# Fitting a minibinder to a FeoA-like domain

The target is a ferrous iron transporter FeoA-like domain-containing protein from Clostridia. Its binding site spans several strands, their connecting loops and a neighbouring helical surface.

Target sequence: MVVPLSQIDVGEWVSVVWVGSEKSMATRLQDLGFSPQEKICCILKGKPGGMRAYLVRNAVIGLRENNIGEIFVQTQSTDS

Starting sequence of the 94-residue binder: MKKTNKEILKELAEILEGLSPKEQADMLEAAIQFYIFVRKNPGMDVPLIILIGETPYRFVFSGPEQALEVLEEFLRKNAPKMFEEYLEEEKKNQ

A model of the two together, with the target as the first chain:
């Protein structure tokens, strides 16, 4: 199932599918490690409209909530 | 070349001073999240990257002990209430 990264809970590992940001920002995010097939994890959530931290490759990356709504990830298969 | 606590604190302060109030809040919030992460995962020695606008700000520490010492000093000086609120919230979520 493909969802925006903003829907991922703390401790959940997911795979990046694509980045829907505008071209310059999408390039920036992919350079930081948000590129297709990369596995990432949310490590902490901030306040609404604030920052969230992700473990990406070998770094902790803080992103603003509007950026994380534009990164699309694959979760584990969800069946009922 | 390893950076001293003082050098990293100077870098953090200089970046913070150049940011708008909202961007400052974002930087401080990300720093708190990293501090909590390092405290809970002391075996990990990773850089902190904070994306503000399109600019990534990268901070490398000489191990988790330096990260905790530097960030605690930085946060208690610049965002003591926000820092304390996150620490209290983290305790409730245990």

All structures and binding effects here are computed, and none is an experimental finding. Each step mutates the best design so far, called the parent, and is compared with it. Target residues are marked as such; all others belong to the binder.

## Along the target's strands

Step 1. Is binding better after Gln33 to Ile, Val46 to Asn and Tyr86 to Gln, or not? Gln33, in helix 2, touches target Leu44 and Arg52 and hydrogen-bonds to the backbone of target Met51 and Ala53. Loop residue Val46 touches target Asn58, while Tyr86, in helix 4, meets target Gly46 and the Lys47 backbone.

Result: Not better; predicted binding is essentially unchanged, and the parent stays. Ile33 trades hydrogen bonds for packing on target Met51, Asn46 bonds to the target's Asn58 backbone, and Gln86 only grazes the surface. Gains and losses may cancel.

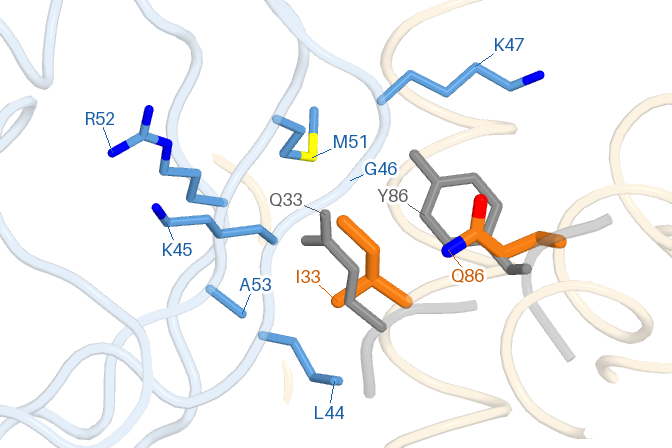
Gln33 to Ile and Tyr86 to Gln near target Leu44, Lys47 and Met51, with old side chains gray, new ones orange and target residues blue. Throughout, dashed lines are the polar contacts of just the one model drawn; only those that persist from model to model count as bonds in the text.

Step 2. What verdict would you give Pro47 to Ile, Glu54 to Gln and Tyr86 to Gly? Loop residue Pro47 rests on target Ala59 and shares a backbone hydrogen bond with target Val60. Glu54, in another loop, contacts target Ser24, Met25 and Arg28; Tyr86 lies against target Gly46.

Result: Unfavourable; predicted binding falls sharply. No reliable bound arrangement emerges, so contacts cannot explain it. Losing a rigid proline or putting glycine in a helix could unsettle the binder.

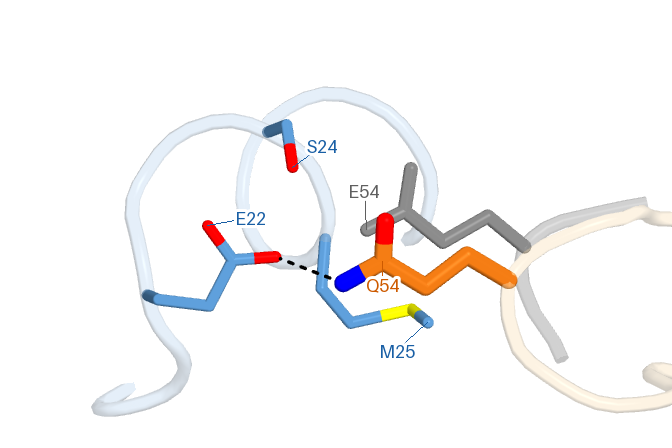
Glu54 to Gln near target Glu22, Ser24 and Met25.

Step 3. How does Pro47 to Ile with Leu51 to Tyr compare with the parent? Pro47 sits on target Ala59. Leu51, in strand 1, touches target Leu32 and Leu63 and pairs with the target's Gly62 backbone.

Result: It probably underperforms the parent by far, again without a trustworthy placement. Ile47 is common to steps 2 and 3, making it a suspect, though tyrosine may also suit Leu51's greasy surroundings poorly.

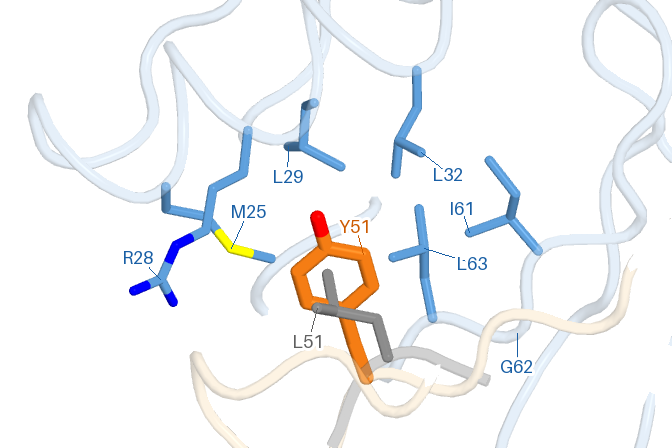
Leu51 to Tyr near target Leu32, Gly62 and Leu63.

Step 4. Is the variant with Asn5 to Ser, Lys10 to Glu, Ala31 to Ser and Val46 to Pro a stronger binder? The first three, in helices 1 and 2, have no lasting target contact; Val46 touches target Asn58.

Result: No, it is predicted to be equivalent and is not kept. Pro46 packs against target Ala59 and Val60 instead, with no evident net benefit in this combination.

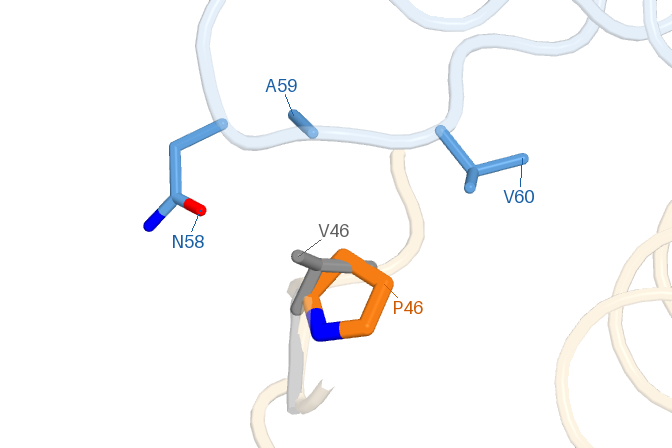
Val46 to Pro beside target Asn58, Ala59 and Val60.

Step 5. Do Lys22 to Trp, Ile49 to Trp and Tyr86 to Ser strengthen binding? Lys22, in helix 2, lies against the similarly charged target Arg64. Ile49, in strand 1, touches target Leu32 and Ile61 and pairs with the backbone of target Val60 and Gly62. Tyr86 meets target Gly46 and Lys47.

Result: No, modelled binding gets much weaker. Trp49 preserves the old contacts, but Trp22 and Ser86 make no steady ones. Lost packing, or strain from the bulky Trp49, may be responsible.

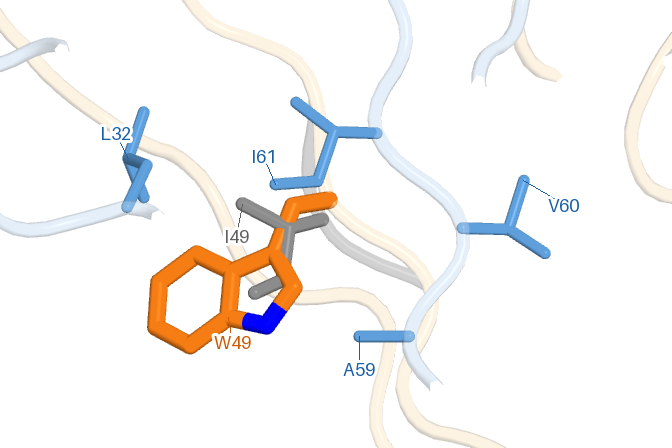
Ile49 to Trp near target Leu32, Val60 and Ile61.

## Around target Leu44, Lys47 and Val60

Step 6. Is binding better after Ala25 to Glu and Gln33 to Met, or not? Both sit in helix 2. Ala25 has no steady contact, while Gln33 lies across target Leu44, Arg52 and Ala53, making backbone hydrogen bonds.

Result: Better, yes, by prediction, and this becomes the parent. Glu25 forms a salt bridge with target Lys47, and Met33 spreads over target Leu44, Lys45, Met51, Arg52 and Ala53. Lys22 now bonds to the target's Gly49 backbone, away from target Arg64. Charge pairing and methionine's flexible, nonpolar reach could both help.

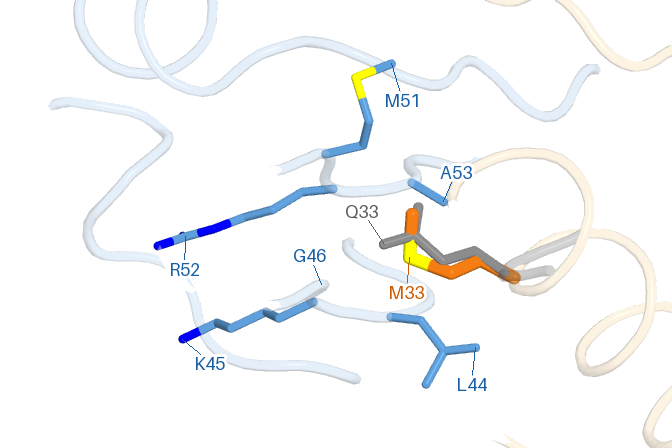
Gln33 to Met among target Leu44, Lys45, Met51, Arg52 and Ala53.

Step 7. What verdict would you give Asp45 to Asn, Val46 to Pro and Glu73 to Lys? Neither Asp45, in the loop, nor Glu73, in helix 3, holds a target contact. Val46 touches target Asn58.

Result: Favourable; predicted binding goes up, and all three carry forward. Pro46 packs on target Ala59 and Val60, and Phe37 gains target Leu55. Proline may stiffen the loop, but it brought no net gain in step 4, so the accompanying changes or the new parent may matter.

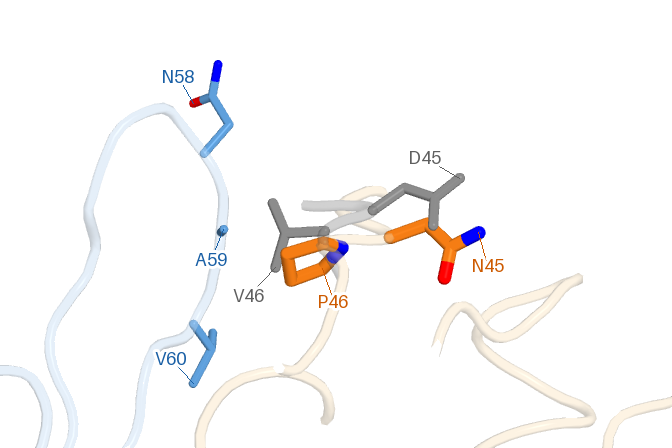
Val46 to Pro and Asp45 to Asn near target Asn58, Ala59 and Val60.

Step 8. How does a design with Met1 to Pro, Ala13 to Leu, Glu72 to Gly and Tyr86 to Phe compare with the parent? Only Tyr86 steadily touches the target, at Gly46 and the Lys47 backbone.

Result: It probably outperforms the parent and takes its place. Phe86 gives up the hydrogen bond but stays on target Gly46, while Glu29 regains target Gly46 and Ala30 meets target Met51. The ring seems to suffice without its hydroxyl, though the distant mutations may contribute.

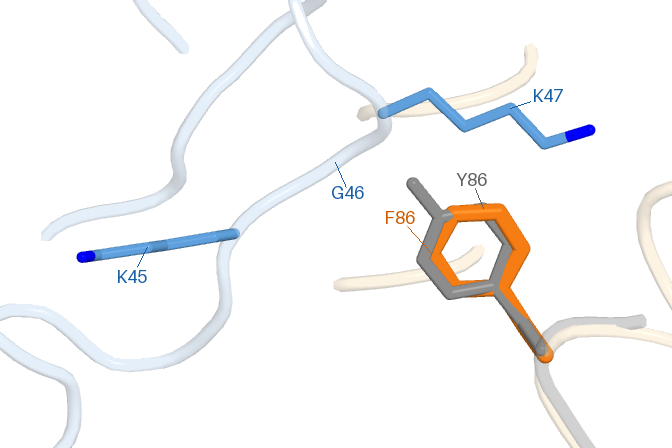
Tyr86 to Phe beside target Lys45, Gly46 and Lys47.

## Near target Arg64, Arg28 and Met51

Step 9. Is the variant with Lys22 to Ile and Ile52 to Asn a stronger binder? Lys22 bonds to the target's Gly49 backbone, and Ile52, in strand 1, brushes target Arg64.

Result: No, it is predicted to be far weaker. Ile22 only skims target Arg64, and Asn52 makes no steady contact. These modest changes hardly explain the drop; a polar Asn52 might disturb the binder's own packing.

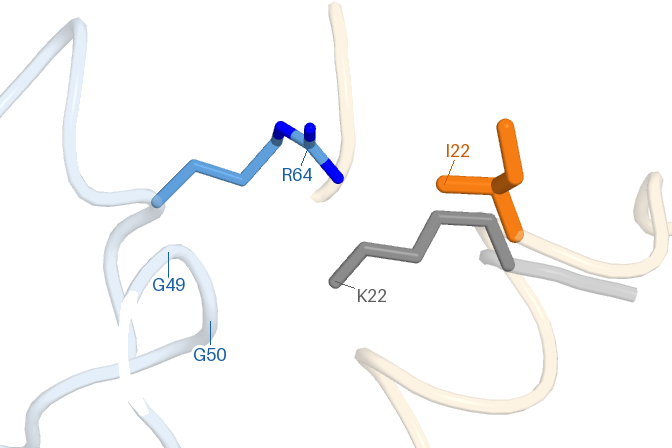
Lys22 to Ile near target Gly49, Gly50 and Arg64.

Step 10. Do Leu51 to Trp and Glu54 to Arg strengthen binding? Leu51 touches target Leu63 and pairs with target Gly62. Glu54 packs on target Met25 and holds target Arg28 through a salt bridge and a backbone hydrogen bond.

Result: No, computed binding gets much weaker. Trp51 adds contacts with target Met25, Arg28 and Leu32, but may crowd them. Arg54 retains only the backbone bond and brings positive charge near target Arg28, which could repel it.

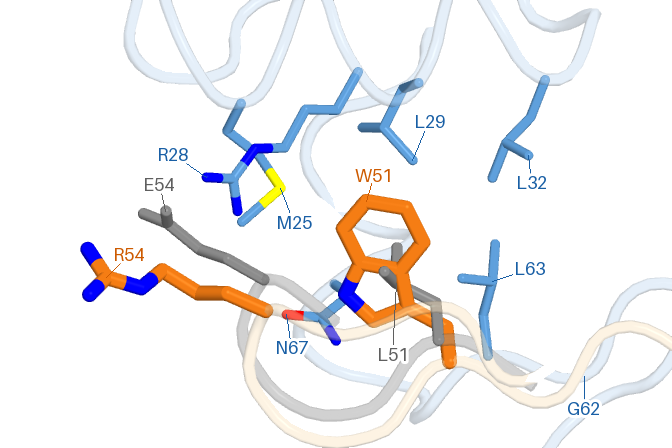
Leu51 to Trp and Glu54 to Arg near target Met25, Arg28, Leu32 and Leu63.

Step 11. Is binding better after Glu29 to Lys, Phe34 to Leu, Ile36 to Val and Phe86 to Tyr, or not? Along helix 2, Glu29 bonds to the backbone of target Lys47 and Met51, Phe34 touches target Val60, and Ile36 touches target Leu44. Phe86 rests on target Gly46.

Result: Not better; the prediction is far worse. The other positions keep their partners, but Lys29 loses both hydrogen bonds. Lysine cannot accept bonds from backbone amides, a plausible cause alongside thinner packing from Leu34 and Val36.

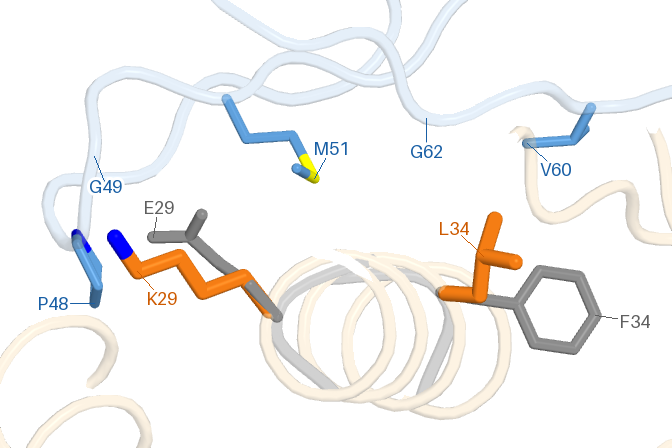
Glu29 to Lys and Phe34 to Leu near target Met51 and Val60, with the old binder overlaid on the new pose.

Step 12. What verdict would you give Asp26 to Glu and Glu54 to Gln? Asp26, in helix 2, touches target Met51 and forms a salt bridge with target Arg64; Glu54 forms one with target Arg28.

Result: Neutral; predicted binding is flat, and the parent stays. Glu26 preserves its salt bridge, while Gln54 hydrogen-bonds to target Arg28, so charge at position 54 seems optional. Lys22's hydrogen bond also disappears without evident cost.

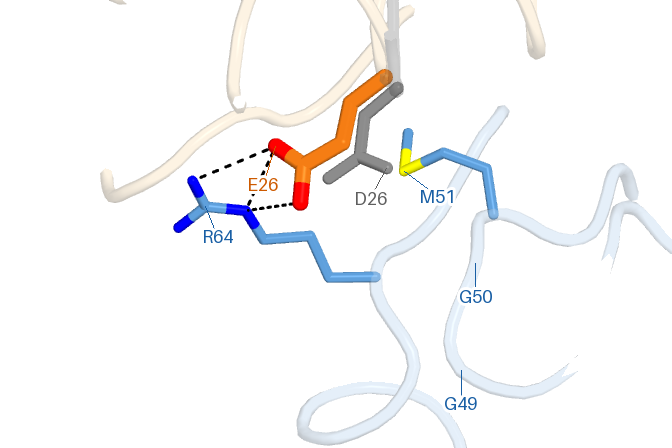
Asp26 to Glu near target Met51 and Arg64.

## Helix 2 and the loops flanking strand 1

Step 13. How does a design with Glu23 to Asp, Glu29 to Leu, Pro46 to Gln and Glu54 to Leu compare with the parent? Glu23, in helix 2, grazes target Arg64, and Glu29 bonds to the target's backbone. Pro46 covers target Ala59 and Val60; Glu54 pairs with target Arg28.

Result: It probably underperforms the parent by a wide margin. Asp23 gains a salt bridge to target Arg64, Gln46 touches target Leu55, Asn58 and Ala59, and Leu54 packs on target Ser24 and Met25. Leu29 cannot make the side-chain hydrogen bonds, a loss shared with step 11 and a likely cause.

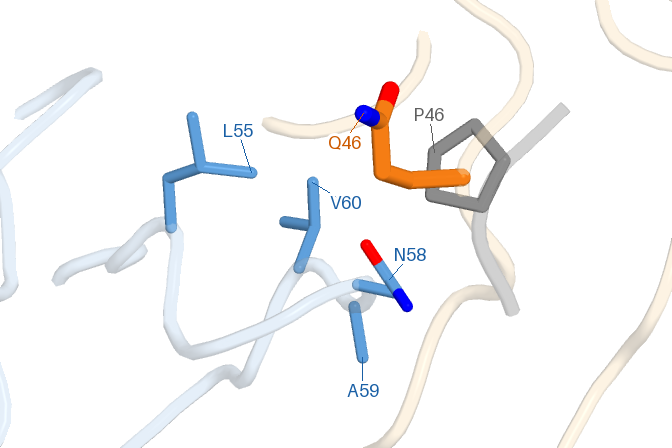
Pro46 to Gln near target Leu55, Asn58, Ala59 and Val60.

Step 14. Is the variant with Glu29 to Gln, Pro46 to Ile and Glu54 to Leu a stronger binder? The old residues meet the target at the Lys47 and Met51 backbone, at Ala59 and Val60, and at Met25 and Arg28, respectively.

Result: No, it is predicted to be equivalent and is set aside. Gln29 keeps both hydrogen bonds, and Ile46 covers target Asn58, Ala59 and Val60. Leu54 is tolerated here, which strengthens the suspicion of Leu29 in step 13. Position 29 seems to need an acceptor more than a charge.

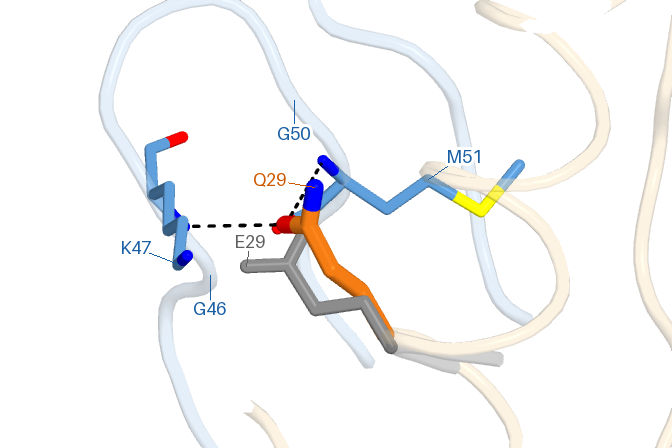
Glu29 to Gln near target Gly46, Lys47 and Met51.

Step 15. Do Glu23 to Tyr, Pro47 to Asn and Ile49 to Phe strengthen binding? Glu23 brushes target Arg64, Pro47 rests on target Ala59, and Ile49 packs against target Leu32 and Ile61.

Result: No, predicted binding gets weaker. Tyr23 has no steady contact. Asn47 adds a backbone bond to target Asn58 but leaves target Ala59, which Phe49 now touches. Strand pairing survives, so a looser loop or an oversized ring may be the cost.

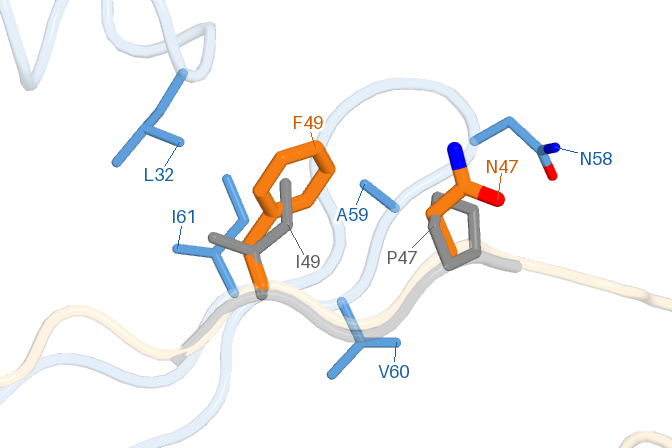
Ile49 to Phe and Pro47 to Asn near target Leu32, Asn58, Ala59 and Ile61.

Step 16. Is binding better after Phe37 to Leu, Pro46 to Ile and Glu54 to Asp, or not? Phe37, in helix 2, spans target Ile43, Leu55 and Val60. Pro46 covers target Ala59 and Val60, and Glu54 reaches target Met25 and Arg28.

Result: Not better; modelled binding is much worse. Leu37 misses target Leu55, and Asp54 keeps only its backbone bond. Ile46 sits as it did in step 14, so suspicion falls on the shortened side chains at 37 and 54.

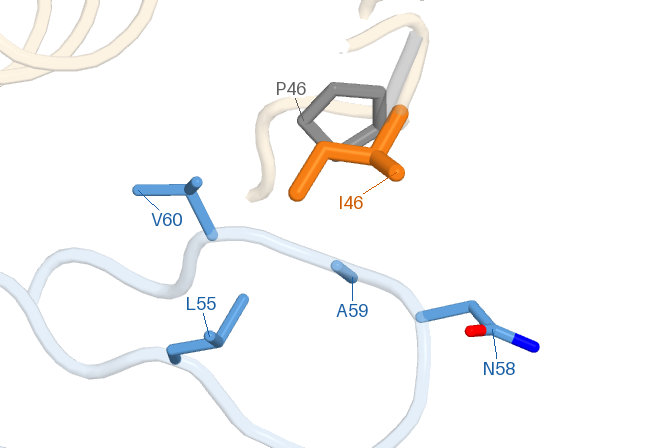
Pro46 to Ile beside target Leu55, Asn58, Ala59 and Val60.

Step 17. What verdict would you give Ala30 to Gly and Ile50 to Lys? Ala30, in helix 2, packs on target Met51; Ile50, in strand 1, lightly touches target Met51 and Gly62.

Result: Unfavourable; predicted binding drops steeply. Lys50 packs on both those residues, but Gly30 and Asp26 largely lose target Met51. Glycine may loosen the helix, and lysine may bring charge into a nonpolar spot.

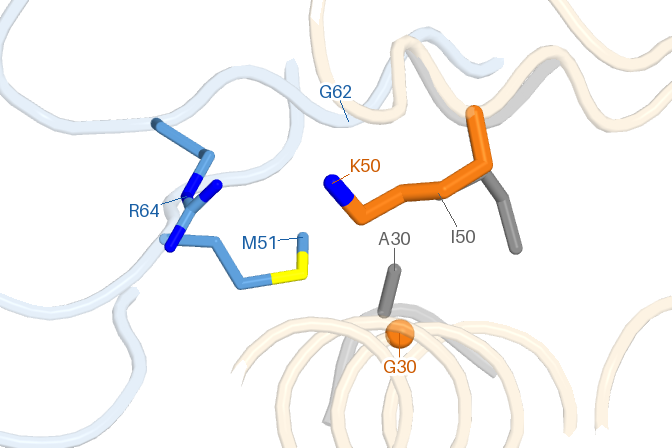
Ile50 to Lys and Ala30 to Gly near target Met51, Gly62 and Arg64.

## What this target wants from a binder

The best design comes from step 8 and carries the mutations of steps 6, 7 and 8. It is predicted to bind far better than the start, with a confidently modelled interface.

Final sequence: PKKTNKEILKELLEILEGLSPKEQEDMLEAAIMFYIFVRKNPGMNPPLIILIGETPYRFVFSGPEQALEVLGKFLRKNAPKMFEEFLEEEKKNQ

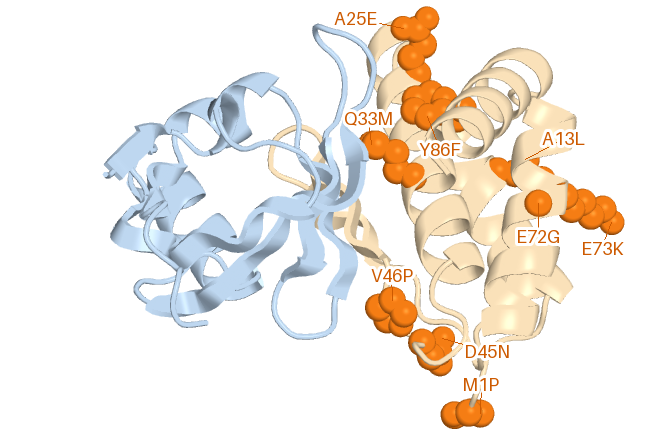
The final complex, with the target pale blue, the binder pale orange and side chains that differ from the start as orange spheres.

Most mutations came in groups, so individual preferences are inferences. The predictions favor a binder strand that pairs with target Val60 and Gly62, led in by Pro47, with aliphatic side chains at 49 and 51 facing target Leu32, Ile61 and Leu63. Position 46 accommodates proline or isoleucine.

On helix 2, they favor nonpolar cover: Ala30 and Met33 against target Met51, Ile36 on target Leu44, and Phe34 and Phe37 around target Val60. Phe86 adds a ring over target Gly46.

Among polar contacts, they favor a hydrogen-bond acceptor, Glu or Gln, at 29 and an acid at 26 for target Arg64. Glu85 pairs with target Lys47; Glu25's bridge to that residue does not persist in the final model. Position 54 tolerates Glu, Gln or Leu.

The changes to avoid are those seen only in designs predicted to bind worse: replacing Pro47, aromatics at 49 or 51, Lys or Leu at 29, Arg or Asp at 54, polar residues at 50 or 52, and smaller side chains on helix 2's nonpolar face.